# Mutating a minibinder against a bacterial nuclear transport factor 2 family protein

Target sequence: MPAGSTEGAVIDRLFIGLEHGDVGAAVACLTDAATIWHSFDRVVHDVDSIRADWERLVAGSSLRRVTDVRRAPIPTGFVQQHLMTVHTRTGARLAWPACIVVRIEDGRIARLDEYLDRAGHFIPVEDSRTTPGLEPIDRSARTDGAAPDPIPR

Starting binder, 94 residues: MERFEELLEELKRRVRESRGEGRRELLEEIIEVLEEVIENVPDEADDLRDYLNEIKEVLKERRDDLSESELRYIKFRLEMAFGYALEIIERRRR

The two are predicted to dock like this:
Amino acid sequence: MPAGSTEGAVIDRLFIGLEHGDVGAAVACLTDAATIWHSFDRVVHDVDSIRADWERLVAGSSLRRVTDVRRAPIPTGFVQQHLMTVHTRTGARLAWPACIVVRIEDGRIARLDEYLDRAGHFIPVEDSRTTPGLEPIDRSARTDGAAPDPIPR
Amino acid sequence: MERFEELLEELKRRVRESRGEGRRELLEEIIEVLEEVIENVPDEADDLRDYLNEIKEVLKERRDDLSESELRYIKFRLEMAFGYALEIIERRRR
Repeated sequence: MPAGSTEGAVIDRLFIGLEHGDVGAAVACLTDAATIWHSFDRVVHDVDSIRADWERLVAGSSLRRVTDVRRAPIPTGFVQQHLMTVHTRTGARLAWPACIVVRIEDGRIARLDEYLDRAGHFIPVEDSRTTPGLEPIDRSARTDGAAPDPIPR
Repeated sequence: MERFEELLEELKRRVRESRGEGRRELLEEIIEVLEEVIENVPDEADDLRDYLNEIKEVLKERRDDLSESELRYIKFRLEMAFGYALEIIERRRR
């Protein structure tokens, strides 16, 4: 199976669905037996569970946005880093950097592991330009064609 | 509805006071206010009531051993619930 733009297109459709508040469109990107896991809870979610969580996310927020997307293929799918931004209906503005590891089966998401930066629970406010914590963490030497270093320390 | 709104504001305030350490006494106060919020959720908002109950049960189960990461996630879930509750309140004002 090619690990190209087609696989990235499915995660893009998922997040566009959530950004538009269309949970059904987001769920359609998952295989029937898909599972989703987050680094901050100890539960593996099935499709029904994640549907409920996404419905709550949409109900409680006025904006959902994924930006700063960087994606690298892996044999089973891809890894994606991004900034997830959520504005709550009460006026809070939440943002956190995230990294997801996505497994693709038959053009749909079969597994998604989400790792969140713990510091990213804090909100960029109007003075966020003085708090640069949302910059990309670095350039990876592994992706520029040079011989890769051993596992980072 | 006015009681529900007052309780929501009280819950929001107490959640902000629980920063950092997950102090047991403050968490118990949050649970008590959360229980009152749940009792005052409008009848048509079963989804909100269910969600708040889920959050309450996690908090009660984990309060003796709540990590910073778990607390941040609970606060995020509460922020979603506050947003949903505001939508319900605005809908009923008509």

All structures and effects described here were predicted by computation, and none was measured.

## Trial 1: F76Y

F76, on the binder's helix 4, rested against target L94 and W96. The mutation was predicted to be affinity-reducing. No reliable bound arrangement emerged, perhaps because the added hydroxyl suited this hydrophobic patch poorly.

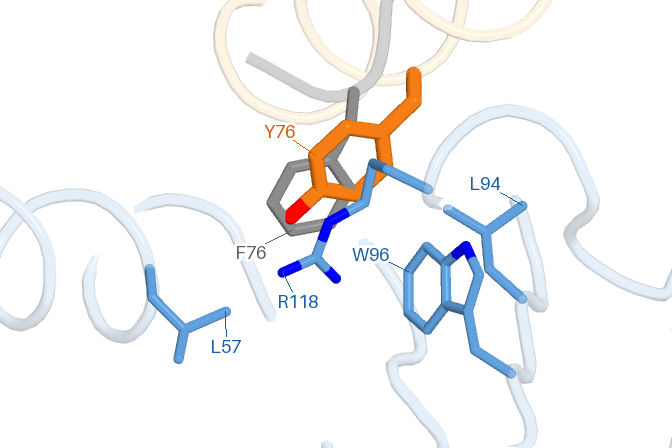
F76Y near target L57, L94, W96 and R118, with the old side chain gray, the new one orange and target residues blue. Dashes in these pictures mark polar contacts in a single prediction; the description keeps to bonds found in a majority of the models.

## Trial 2: L86M

L86, farther along helix 4, only grazed target R89 and T90. The predicted effect of L86M on binding was null. Methionine settled against T90, apparently too peripheral a gain to matter, and the baseline stayed.

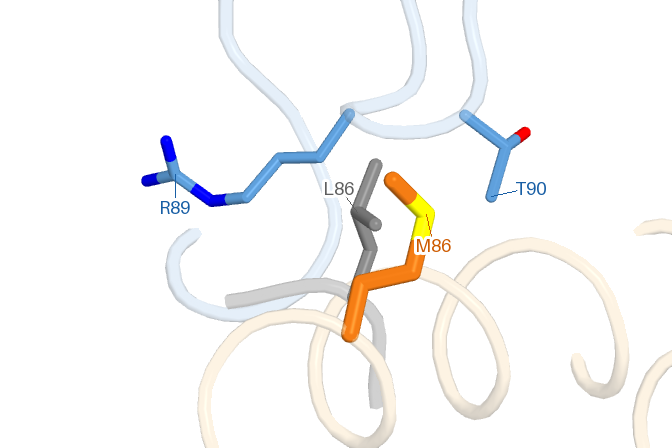
L86M beside target R89 and T90.

## Trial 3: E70A

E70, early in helix 4, lightly brushed target F40 and R42. With alanine in its place, predicted affinity fell. The complex could not be modelled reliably, suggesting that even a loosely held negative charge near R42 helped position the binder.

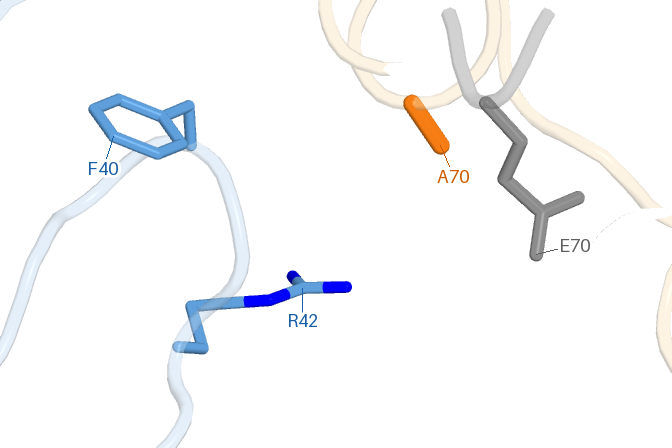
E70A beside target F40 and R42.

## Trial 4: R72H/M80Q/F82D

On helix 4, R72 hydrogen-bonded to the backbone of target R118, M80 lay against target L57, G60 and T88, and F82 skimmed target T90. Predicted binding was greatly diminished by the three mutations. No dependable placement was found. Making two hydrophobic side chains polar was a plausible cause, though none was tested alone.

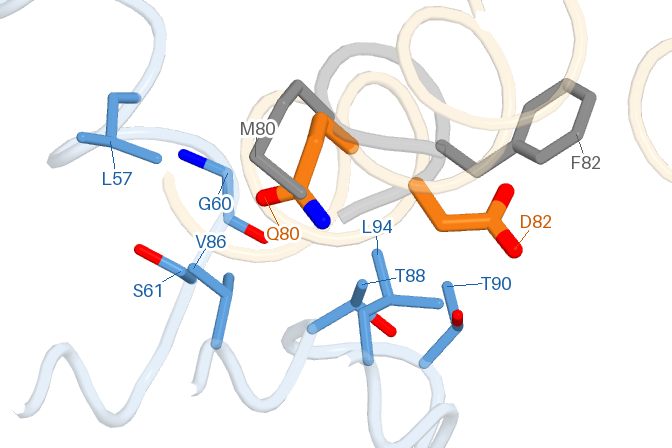
M80Q and F82D, laid onto the earlier design's pose, near target L57, G60, T88 and T90.

## Trial 5: K12Y

K12, on helix 1, made only glancing contact with target T90. The mutation was predicted to be affinity-enhancing. The binder shifted, and tyrosine met target P148 and P150 while hydrogen-bonding to the P148 backbone. Aromatic rings stack well on prolines, which may explain the gain. K12Y entered the baseline.

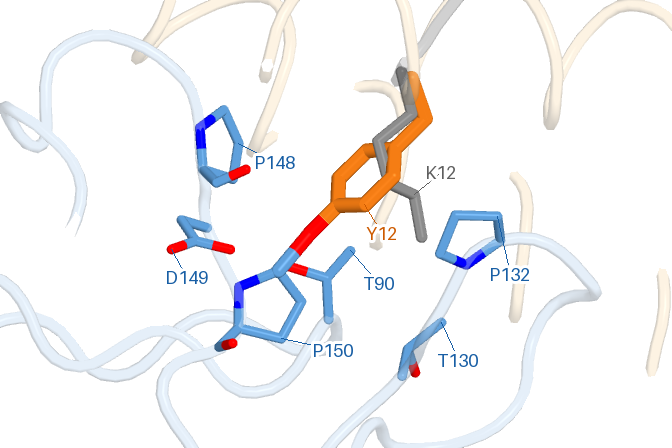
K12Y, with the old binder laid onto the new pose, near target T90, P148 and P150.

## Trial 6: Y51W

Y51, on helix 3, leaned on target R56. The computed effect of Y51W on binding was favorable. Tryptophan covered both R56 and target A59 as the binder shifted again. Its broader ring probably outweighed the lost salt bridge between binder E87 and target R89. Y51W was carried forward.

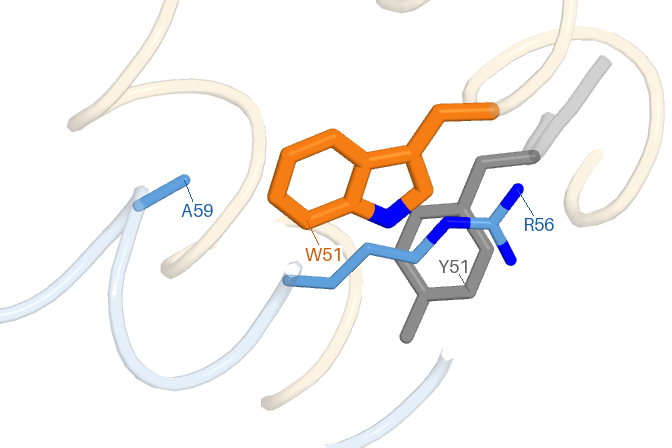
Y51W beside target R56 and A59.

## Trial 7: R19K/E79I/L86I

Binder loop residue R19 had no lasting target contact. On helix 4, E79 lay against target T88 and T90, hydrogen-bonding to the latter, and L86 also met T90. With these mutations, predicted affinity dropped.

I79 kept both contacts but could not form the hydrogen bond, I86 drew back from T90, and K19 stayed clear. Binder W51 also lost target A59. The missing hydrogen bond was one likely contributor.

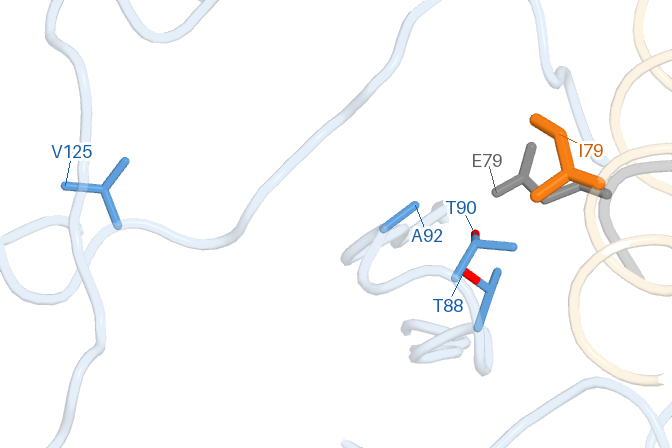
E79I near target T88 and T90.

## Trial 8: G20N

G20, in a binder loop, had no persistent contact with the target. Modelled binding was essentially unaffected by G20N. Asparagine also stayed clear. Elsewhere, binder D65 gained a salt bridge and a backbone hydrogen bond to target R42, without a clear benefit, so the baseline stayed.

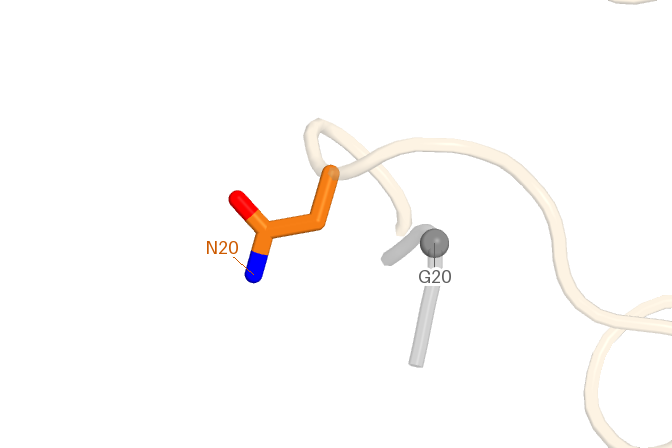
G20N, with no target residue close enough to draw.

## Trial 9: R72E

R72, on helix 4, now rested against target A119. The charge reversal was predicted to be affinity-enhancing. Glutamate touched both A119 and target R118, and as the binder shifted, its R62 and D65 engaged target R42.

Removing a positive charge near R118 probably helped, although E72 formed no salt bridge there. R72E joined the baseline.

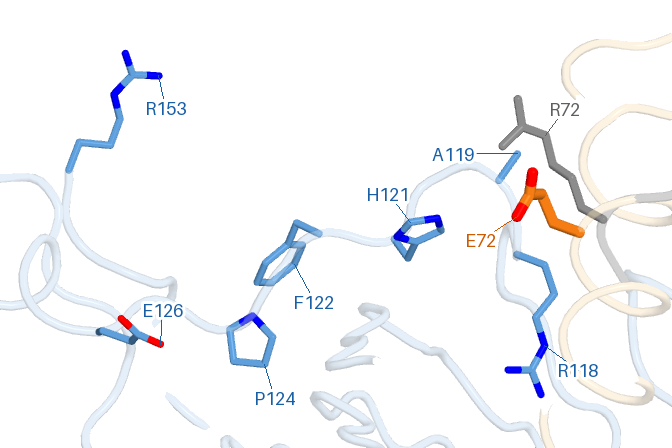
R72E near target R118, A119 and H121.

## Trial 10: D65Y

Binder loop residue D65 held target R42 through a salt bridge and a backbone hydrogen bond. The predicted effect of D65Y was null. Tyrosine kept only the backbone bond, and binder E87 lost contact with target R89. The salt bridge appeared dispensable, but the baseline retained D65.

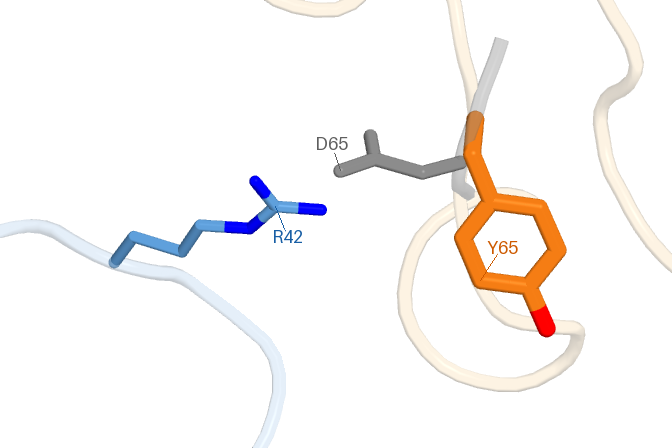
D65Y beside target R42.

## Trial 11: W51Q/R62N/M80F

On helix 3, W51 covered target R56 and A59, and R62 touched target R42 despite their like charges. On helix 4, M80 nestled against target L57, G60, S61 and T88. With all three replaced, predicted affinity fell sharply.

Q51 lost A59, N62 gained a hydrogen bond to R42, and F80 traded S61 and T88 for target V86. The binder shifted, and its F76, E79 and Y84 all lost contact area. Losing the tryptophan or forcing a rigid ring into position 80 could each have contributed.

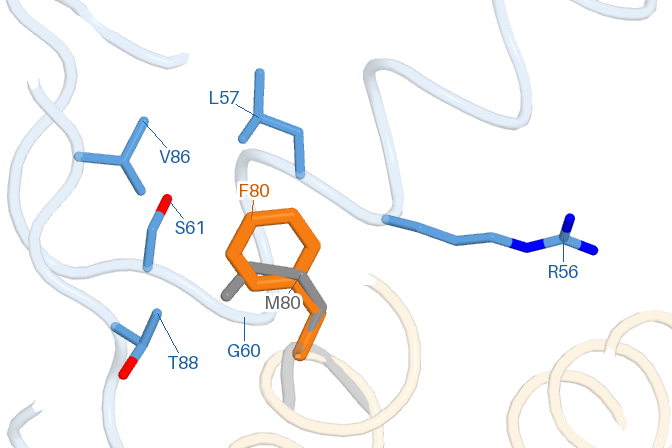
M80F among target L57, G60, S61, V86 and T88.

## Trial 12: K60E

K60, on the binder's helix 3, made no sustained target contact. Computed binding was about the same with K60E. Glutamate did not engage the target either, which probably explained the indifference to charge. The baseline was unchanged.

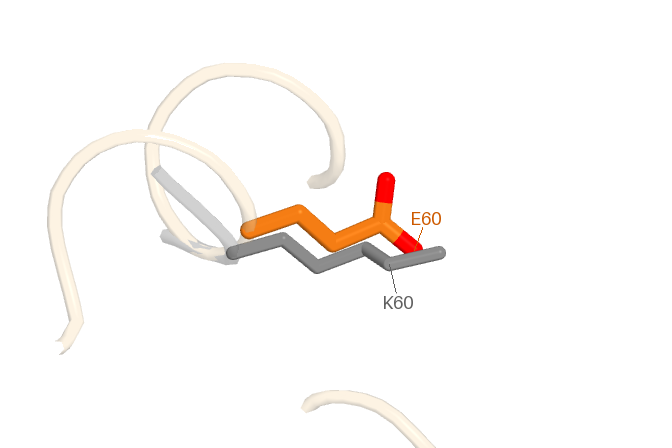
K60E, with no target residue within drawing range.

## Trial 13: Y12S/Y73H/L86F

Y12, on helix 1, by now lay against target T90 instead of the prolines. On helix 4, Y73 touched target F40, D41 and R118, while L86 grazed T90. The combination was predicted to be affinity-enhancing.

H73 gave up D41, kept F40 and R118, and added a hydrogen bond to R118. Neither S12 nor F86 held a target contact. The new bond offered a plausible explanation, but no variant isolated it. All three mutations entered the baseline.

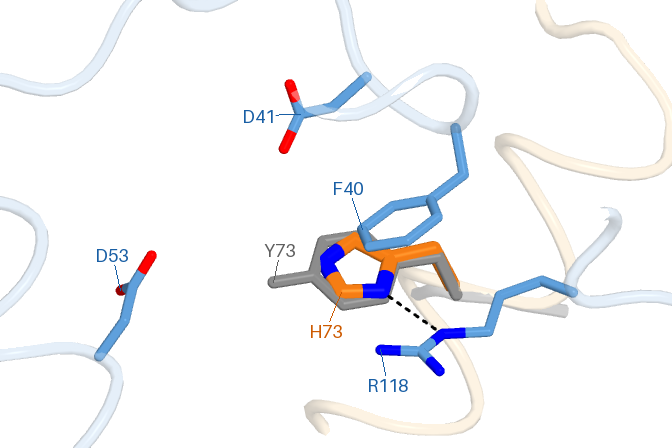
Y73H near target F40, D41 and R118.

## Trial 14: E70R/E79N/G83D

Along helix 4, E70 now touched target F40 and formed a salt bridge with target R42. E79 held target T88 and T90, and G83 skimmed target R89 and T90. The predicted effect of these mutations was strongly unfavorable.

R70 hydrogen-bonded to the backbone of target D41 but brought positive charge near R42, and binder R62 and D65 lost their hold on that arginine. N79 lost its contacts, while D83 met R89 and hydrogen-bonded to T90. Repulsion and the loss of the two glutamates' contacts probably outweighed the new bonds.

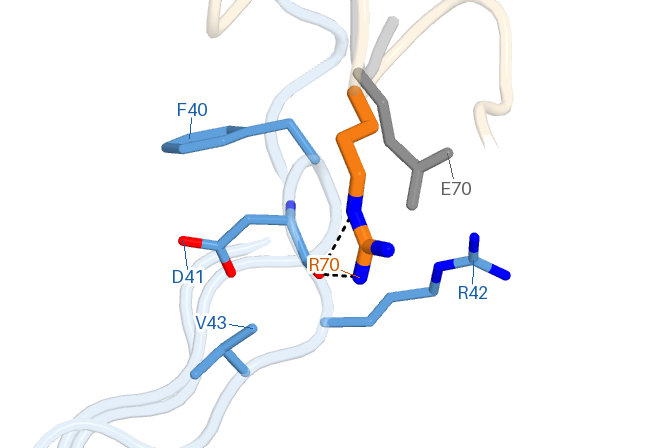
E70R near target F40, D41 and R42.

## Trial 15: E70A/E72D/H73D

Early in helix 4, E70 engaged target F40 and R42, E72 met target R118 and A119, and H73 touched F40 and hydrogen-bonded to R118. With these substitutions, predicted affinity declined.

A70 lost the R42 salt bridge, and D72 kept its contacts. D73 formed a salt bridge with R118, as did binder R77 with target D41 and D53. However, hydrogen bonds from binder D65 to R42 and binder S69 to target D117 disappeared. The new charge pairs apparently could not compensate, consistent with the earlier setback from E70A alone.

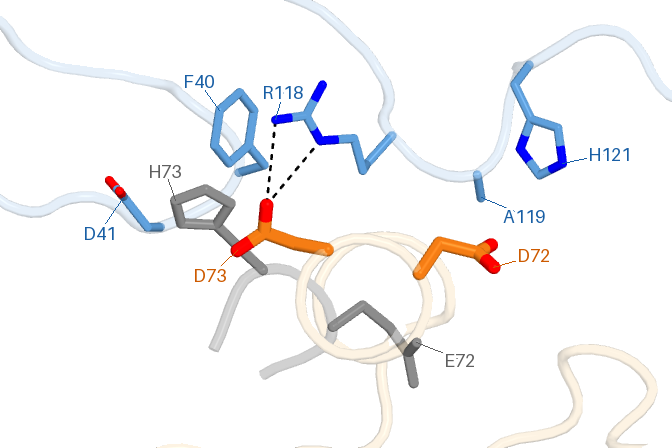
H73D and E72D near target F40, D41, R118 and A119.

## Trial 16: E54Q/E72Q/F76W

E54, on helix 3, formed a salt bridge with target R56. On helix 4, E72 met target R118 and A119, and F76 sat among target L57, V86, L94, W96 and R118. Modelled binding was diminished by this combination.

Q54 made a hydrogen bond in place of the salt bridge, and Q72 kept its contacts. W76 lost L57 and V86, and binder S69 lost its hydrogen bonds to target D117 and R118. A poorly fitting ring, the removal of two negative charges, or both may have been responsible.

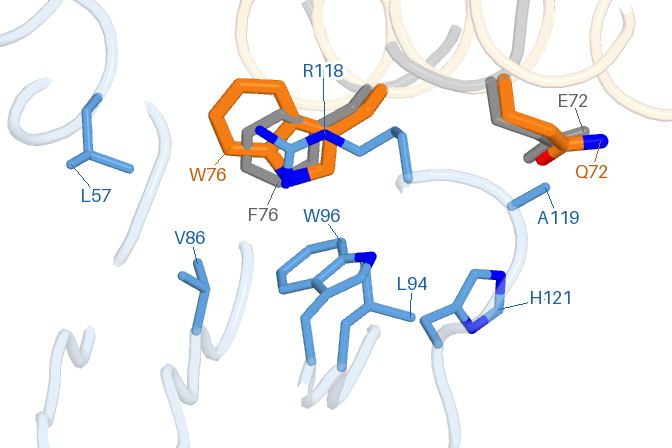
F76W and E72Q near target L57, V86, L94, W96, R118 and A119.

## Trial 17: E54K/H73V/G83A

On helix 3, E54 paired with target R56. On helix 4, H73 engaged target F40 and R118, and G83 lay at the edge of target R89 and T90. The combination was predicted to be strongly affinity-reducing. No trustworthy complex emerged. Lysine would be expected to repel R56, and valine could not replace histidine's hydrogen bond, but the blame could not be divided.

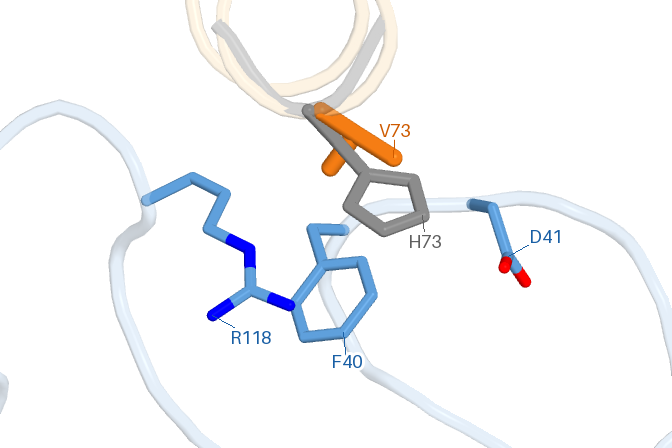
H73V, laid onto the earlier design's pose, near target F40, D41 and R118.

## Trial 18: W51R

W51, on helix 3, covered target R56 and A59. The computed effect of W51R on binding was strongly unfavorable. Arginine lost A59 and placed its positive charge beside R56, while binder E79 and M80 lost contacts too. Repulsion and the missing ring probably both loosened the interface.

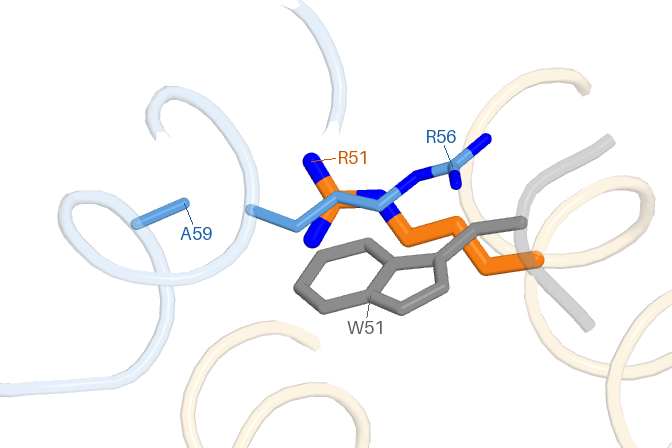
W51R beside target R56 and A59.

## The best design

The baseline from trial 13 was best overall, carrying K12S/Y51W/R72E/Y73H/L86F relative to the start. It was predicted to bind far better than the starting binder, with a confidently modelled interface.

Final sequence: MERFEELLEELSRRVRESRGEGRRELLEEIIEVLEEVIENVPDEADDLRDWLNEIKEVLKERRDDLSESELEHIKFRLEMAFGYAFEIIERRRR

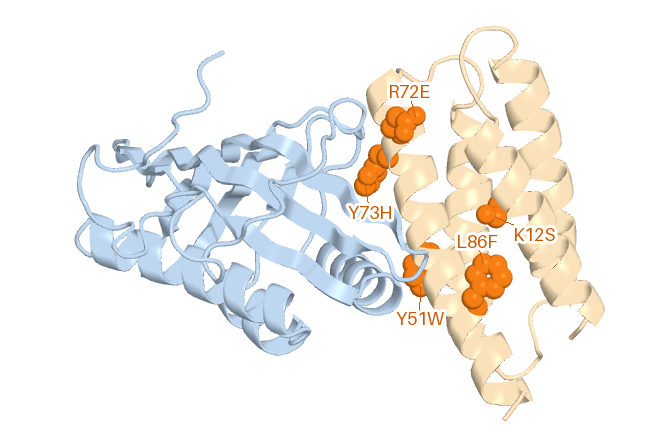
The whole final complex, with the target pale blue, the binder pale orange and side chains that differ from the start as orange spheres.

## What this target wants from a binder

The predictions favored hydrophobic contacts along helices 3 and 4. Binder position 76 suited phenylalanine, set among target L57, V86, L94 and W96, and position 51 suited tryptophan, spanning target R56 and A59. Flexible M80 fitted against target G60, S61 and T88, although its replacements were tested only in combinations.

Around these contacts, the predictions favored acidic or hydrogen-bonding side chains facing an arginine-rich surface. Binder E54 paired with target R56, E70 with R42, and E72 and H73 with R118, while E79 hydrogen-bonded to target T90. Of these, only E70 and E72 had support from single mutations. Binder positions 20, 60, 65 and 86 tolerated the individual substitutions tried.

The predictions argued against positive charge at binder positions 51 and 72 and, less directly, at 54 and 70. They also disfavored shortening E70 to alanine, adding a hydroxyl to F76, and combinations that disturbed the hydrophobic contacts, even when these brought new polar bonds.